# Substitutions in a helical minibinder against ribosomal protein bL25

Target, large ribosomal subunit protein bL25 from Aliivibrio salmonicida: MKFEAVVRTEQGKGASRRLRHAGKFPAIVYGGTEAPVSIELIHFDVINQMDKPEFYEAIELVIDGATVKVKPQDVQRHAFKPKVEHMDFIRI

Starting binder, 66 residues: SPLAQYYRRKIMRIIRQYMRAIREAEASGDVVRARRLQRAFRATLRHLYRILHQVEEEEEAEAAAQ

Predicted starting complex, target first:
Amino acid sequence: MKFEAVVRTEQGKGASRRLRHAGKFPAIVYGGTEAPVSIELIHFDVINQMDKPEFYEAIELVIDGATVKVKPQDVQRHAFKPKVEHMDFIRI
Amino acid sequence: SPLAQYYRRKIMRIIRQYMRAIREAEASGDVVRARRLQRAFRATLRHLYRILHQVEEEEEAEAAAQ
């Protein structure tokens, strides 16, 4: 399974809140010898796949046209709504 | 706060993961890889601590505005 991702250039000052209003959520990709990358993902695309076991094994992120194989590490969910607040991925 | 605690737990996990990887590279004599891992580790920590700090500031500002 594969998701389109966009590199974020702005952090803080409510940037994460504005993303969530736009139907997106922030995530980070880290691990290995490369620098971390902050991305945004489309909430609707991701939430519809999170009930599938293969989502938690390996996924592909398309970041600026490049495919990166990753594994979800942690998910921050909203306490009272079926919403993802943040997610992190480790490069595999 | 739940989001701040999420980032604190993530930071601790990343410290352990990178420290293990660096020790393994050093033990195998792969000095180039060890240095690249150290750079990536510092960059990742700086990035995550920046985010954590911004989350805490935003939560404080929102609480003060109520």

The site spans the target's strands and neighboring loops. Binder helix 1 lies across target Tyr30, Asp74, Gln76, His86 and Asp88. Helix 2 runs from the target loop at Gly32 and Thr33, over nonpolar Ile28 and Pro36, to the stretch from Gln11 to Arg17. All structures and binding effects here are inferred by computation, and none is measured.

## Trial 1: p.Tyr18Phe/p.Leu37Lys

Binder Tyr18 rests on target Gly31 and hydrogen-bonds to the Gly32 backbone, while binder Leu37 covers target Gly32 and Thr33. The variant's predicted binding is weaker than that of the working design, which is kept.

No reliable placement emerges. Removing the tyrosine hydroxyl or putting a charge against this loop could be responsible, but the pair cannot be separated.

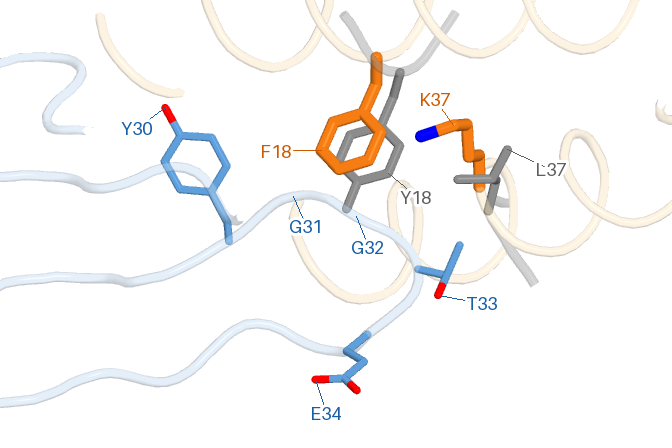
The p.Tyr18Phe/p.Leu37Lys substitutions near target Tyr30 to Glu34, with old side chains gray, new ones orange and target residues blue. In every panel, a dashed line is a polar contact in that particular model; the text counts only contacts that most of the models share.

## Trial 2: p.Tyr6Ile

In helix 1, Tyr6 lies against target Asp74, Val75, Gln76 and His86, hydrogen-bonding to Asp88 and the Asp74 backbone. Against the working design, the variant roughly ties on predicted affinity and is not retained.

Ile6 touches only target Gln76, and binder Lys10 gains contact with target Asp74. The tyrosine's hydrogen bonds may add little over bonds to water.

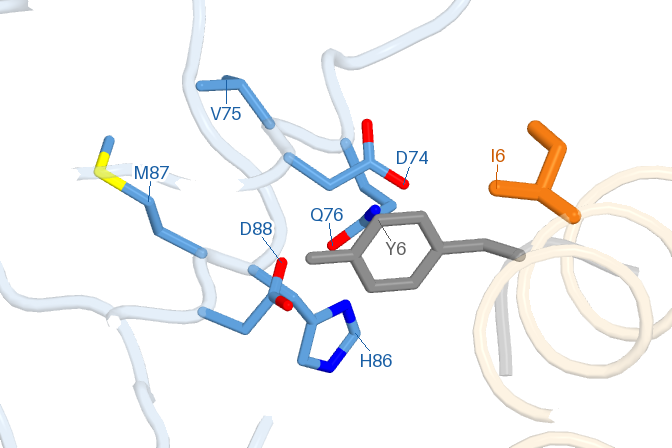
The p.Tyr6Ile substitution beside target Asp74, Gln76, His86 and Asp88.

## Trial 3: p.Leu37Tyr/p.Ala43Ile

In helix 2, Leu37 meets target Gly32 and Thr33, and Ala43 grazes target Pro36. The pair is predicted to leave the binder holding the target less tightly, and is dropped.

The bound arrangement is uncertain. Both side chains grow, so crowding at either position is plausible.

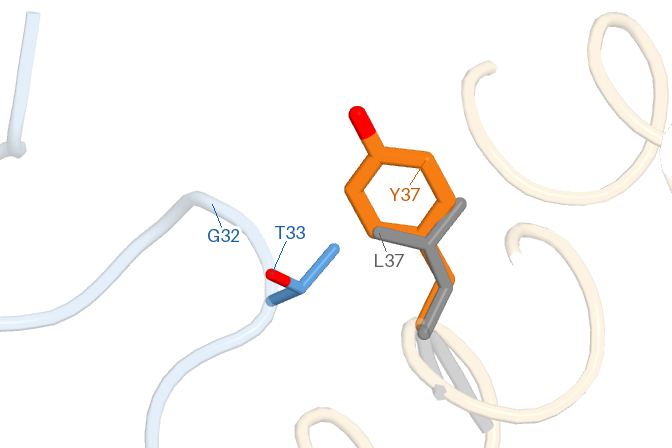
The p.Leu37Tyr substitution beside target Gly32 and Thr33.

## Trial 4: p.Thr44Leu

Thr44, midway along helix 2, sits on target Pro36. The short version of the prediction: likely no change in binding, so threonine stays.

Leu44 reaches target Tyr30 as well as Pro36. Elsewhere, binder Tyr7 switches its hydrogen bond from target His86 to Gln76, binder Tyr18 loses its bond to target Gly32, and binder His47 leaves target Pro36. Gains and losses may cancel.

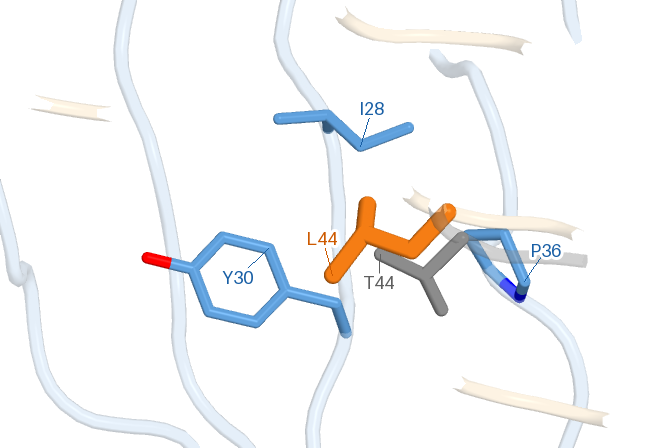
The p.Thr44Leu substitution among target Ile28, Tyr30 and Pro36.

## Trial 5: p.Ile14Tyr/p.Gln54Leu

Ile14 in helix 1 contacts target Tyr30, and Gln54 in helix 2 contacts target Gln11. Computed binding is weaker than that of the working design, and neither substitution is kept.

The complex cannot be modelled with confidence. Tyrosine may be too bulky beside target Tyr30, or leucine may suit polar Gln11 poorly.

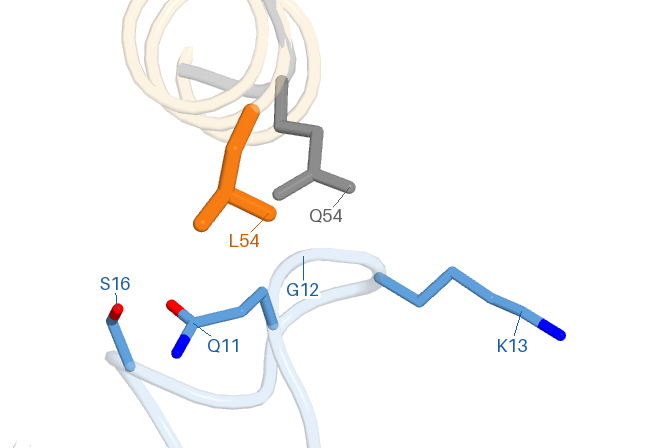
The p.Gln54Leu substitution near target Gln11, Lys13 and Ser16, with the variant overlaid on the earlier pose.

## Trial 6: p.Pro2Gln/p.Glu62Ser

Near the binder's ends, Pro2 brushes target Gln76 and Glu62 forms a salt bridge with target Arg17. Against the working design, this variant about ties on modelled affinity and is set aside.

Neither new residue keeps a steady target contact. The salt bridge seems dispensable, as ion pairs exposed to water often are.

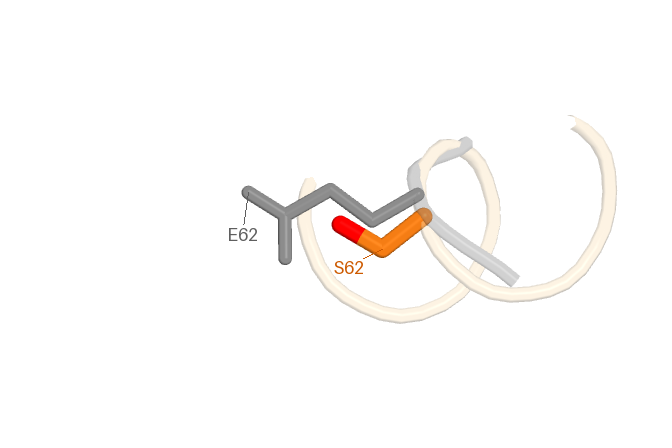
The p.Glu62Ser substitution, with the old binder overlaid on the new pose and no target residue near enough to draw.

## Trial 7: p.Tyr6Trp

Binder Tyr6 spans target Asp74 to Gln76 and His86, and bonds to Asp88. Tryptophan is expected to leave the binder holding about as tightly, and is not adopted.

Trp6 covers the same residues and hydrogen-bonds to target Asp74, but not Asp88. With tyrosine, isoleucine and tryptophan faring alike, this position appears tolerant.

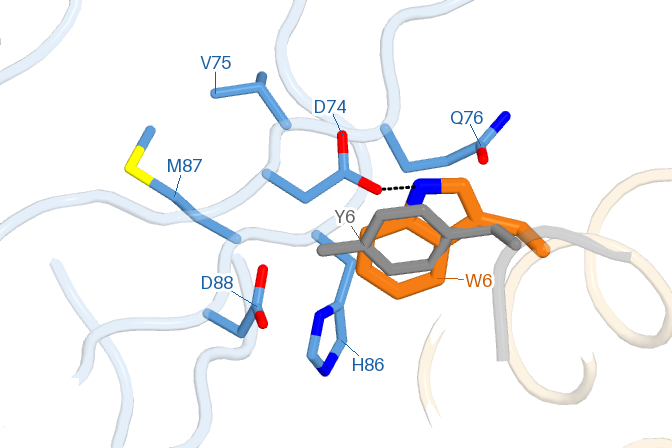
The p.Tyr6Trp substitution beside target Asp74, Val75, Gln76 and His86.

## Trial 8: p.His47Phe

His47 in helix 2 lies over target Ile28 and Pro36 and hydrogen-bonds to Ser38. In short, predicted binding is likely unchanged, and histidine stays.

Phe47 touches the same residues without the hydrogen bond. Added nonpolar contact may compensate for its loss.

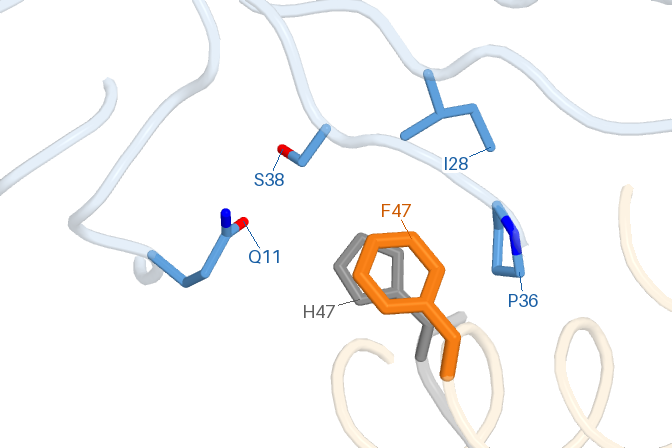
The p.His47Phe substitution among target Ile28, Pro36 and Ser38.

## Trial 9: p.Tyr6Ile/p.Glu59Asp

Binder Tyr6 occupies the target patch around Asp74, Gln76 and His86, while Glu59, late in helix 2, has no lasting target partner. This variant's predicted binding is stronger, and it becomes the working design.

Ile6 touches target Gln76, and Asp59 forms a salt bridge with target Lys13. Binder Lys10 gains a hydrogen bond to target Gln76 and contact with His86. Binder Arg13 pairs with target Asp88, while binder Glu62 loses target Arg17. Since p.Tyr6Ile alone ties, Asp59 probably makes the difference, at least alongside Ile6. Its shorter side chain may position the charge better.

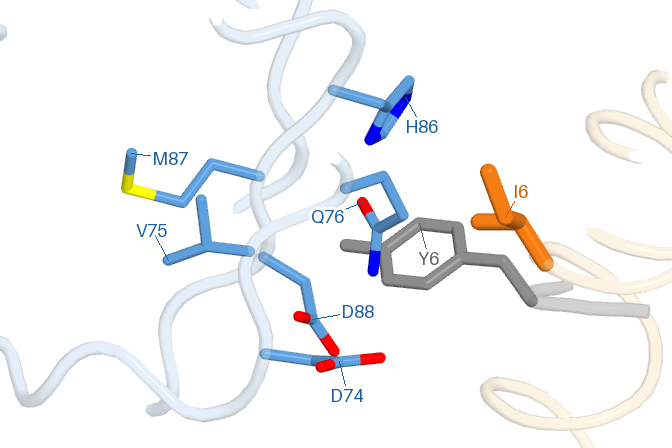
The p.Tyr6Ile substitution near target Asp74, Gln76, His86 and Asp88.

## Trial 10: p.Glu58Trp

Glu58 in helix 2 nestles against target Gly12 and Lys13 and hydrogen-bonds to the Lys13 backbone. Against the working design, the variant loses on predicted affinity and is discarded.

It has no dependable bound position. A bulky indole probably cannot replace a carboxylate that accepts a hydrogen bond from the backbone.

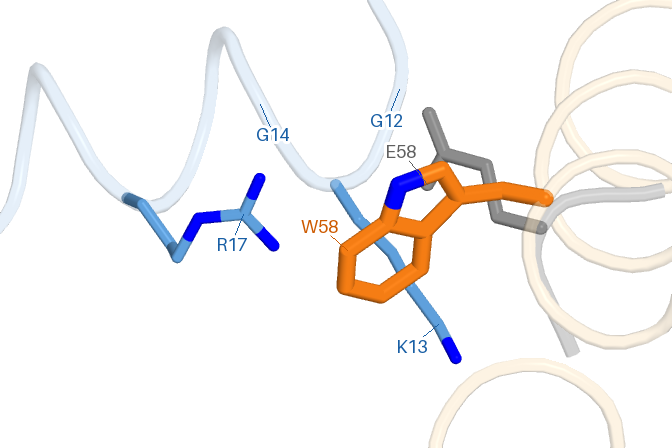
The p.Glu58Trp substitution near target Gly12, Lys13, Gly14 and Arg17, with the variant overlaid on the earlier pose.

## Trial 11: p.Ile51Gln

Ile51 in helix 2 leans on target Gln11. Glutamine is predicted to leave the binder attached less tightly, so isoleucine stays.

The model is too uncertain to assign new contacts. A flexible polar side chain may fill this space less well than a branched nonpolar one.

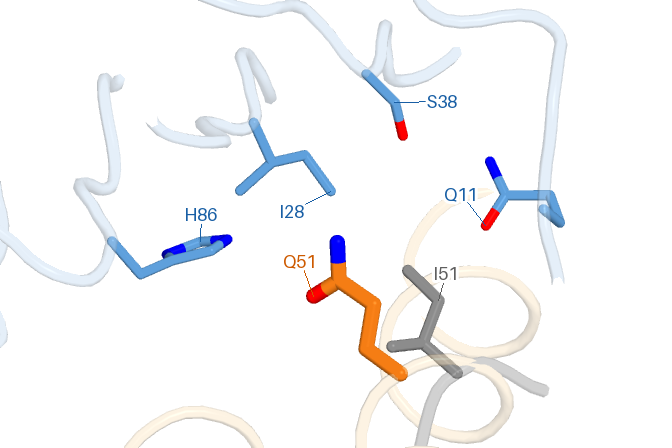
The p.Ile51Gln substitution among target Gln11, Ile28, Ser38 and His86.

## Trial 12: p.Arg36Leu

Arg36, early in helix 2, touches target Thr33. The computed result in brief: likely no change in binding, and arginine remains.

Leu36 preserves that contact, suggesting that it needs no charge. Binder Arg13 loses its salt bridge to target Asp88 without evident cost.

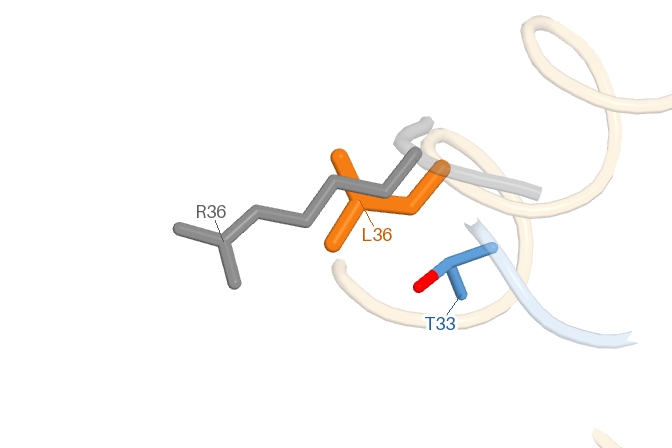
The p.Arg36Leu substitution beside target Thr33.

## Trial 13: p.Ile14Val

Binder Ile14 sits against the ring of target Tyr30. Modelled binding with valine is stronger than that of the working design, and the substitution is carried forward.

Val14 still meets target Tyr30, now joined by binder Thr44. Binder Gln17 trades its hydrogen bond to target Tyr30 for contact with Ile90. Removing one carbon may let the helices settle more closely around the ring.

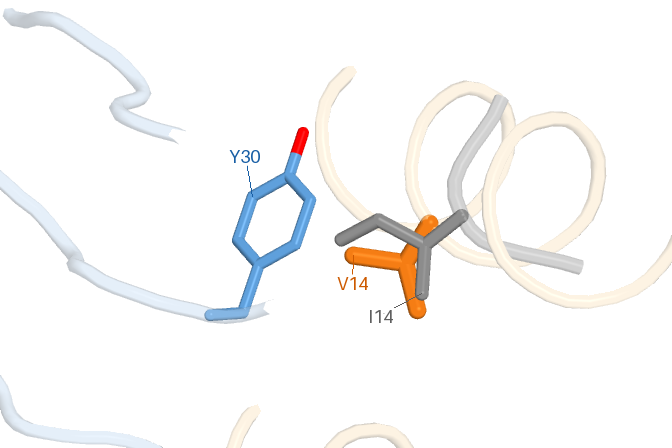
The p.Ile14Val substitution beside target Tyr30.

## Trial 14: p.Lys10Leu

Lys10 in helix 1 lies along target Ile28, His86 and Asp88, forming a salt bridge with Asp88. Against the working design, the variant wins on predicted affinity by a large margin and takes its place.

Leu10 contacts target Ile28, Tyr30 and Asp88. The salt bridge goes, as do the contacts of binder Tyr7 with target His86 and binder Thr44 with target Tyr30. Leucine probably suits the nonpolar surface of Ile28 and Tyr30, where stripping water from lysine may cost more than its salt bridge returns.

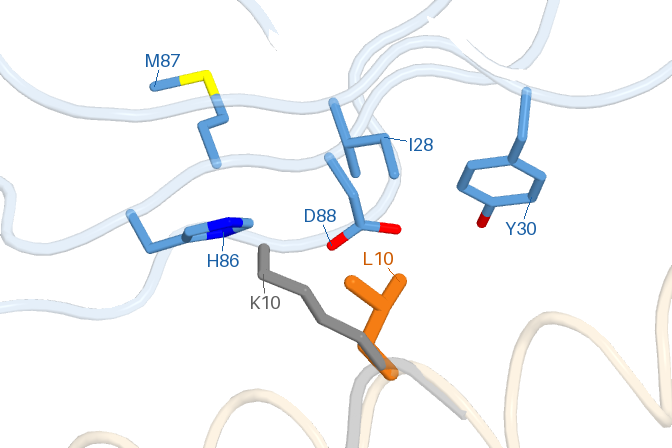
The p.Lys10Leu substitution among target Ile28, Tyr30, His86 and Asp88.

## Trial 15: p.Ala43Phe/p.Asp59Leu

Binder Ala43 only skims target Pro36, and binder Asp59 pairs with target Lys13. The short version of the prediction: likely far worse binding, so the working design stands.

No trustworthy pose results. Leucine cannot form the salt bridge, and phenylalanine may crowd target Pro36, but neither effect is isolated.

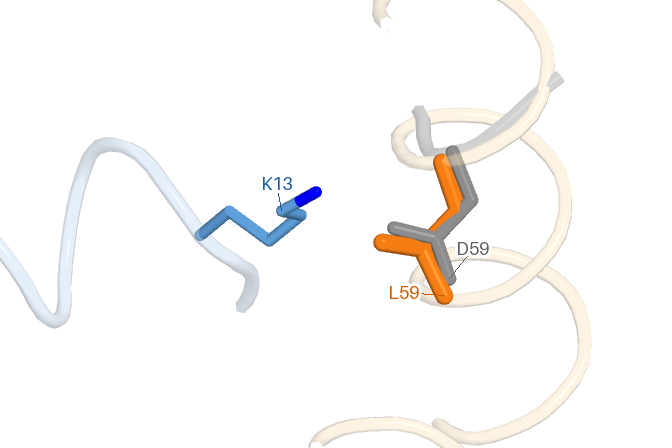
The p.Asp59Leu substitution near target Lys13, with the variant overlaid on the earlier pose.

## Trial 16: p.Leu37Tyr/p.Glu58Leu

Binder Leu37 covers target Gly32 and Thr33, while binder Glu58 engages target Gly12 and the Lys13 backbone. The pair is expected to leave the binder holding far less tightly, and is rejected.

The binder adopts a different pose, in which neither new residue steadily touches the target. Disturbing contacts toward both ends of helix 2 may dislodge it, though each substitution's share is unknown.

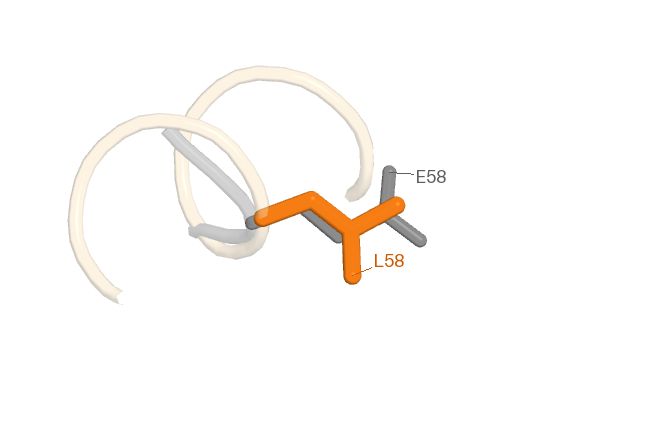
The p.Glu58Leu substitution, with the old binder overlaid on the new pose and no target residue within drawing range.

## Final design

The best design carries p.Tyr6Ile/p.Lys10Leu/p.Ile14Val/p.Glu59Asp. It is predicted to bind far better than the start, with a confidently modelled interface.

Final sequence: SPLAQIYRRLIMRVIRQYMRAIREAEASGDVVRARRLQRAFRATLRHLYRILHQVEEEDEAEAAAQ

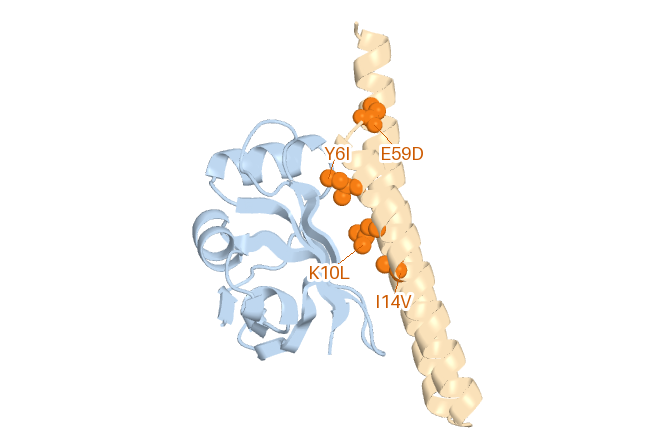
The whole final complex, with the target pale blue, the binder pale orange and side chains that differ from the start as orange spheres.

## What this target wants from a binder

The predictions favor compact nonpolar side chains over target Ile28 and Tyr30: above all leucine at binder position 10, even at the price of a salt bridge, and valine at 14. Beside this patch, binder Arg13 pairs with target Asp74 and Asp88.

Along target Gln11 to Lys13, they favor a binder with nonpolar Ile51, Glu58 bonding to the target backbone, and Asp59 pairing with the lysine. Binder Tyr18 and Leu37 at the target's Gly31 to Thr33 loop, and small Ala43 near target Pro36, seem worth keeping, although that evidence comes only from paired substitutions.

Binder positions 2, 6, 36, 44, 47 and 62 tolerate the replacements tried. The predictions argue against lysine at 10, glutamine at 51 and tryptophan at 58 and, less certainly, against added bulk at 14, 37 or 43.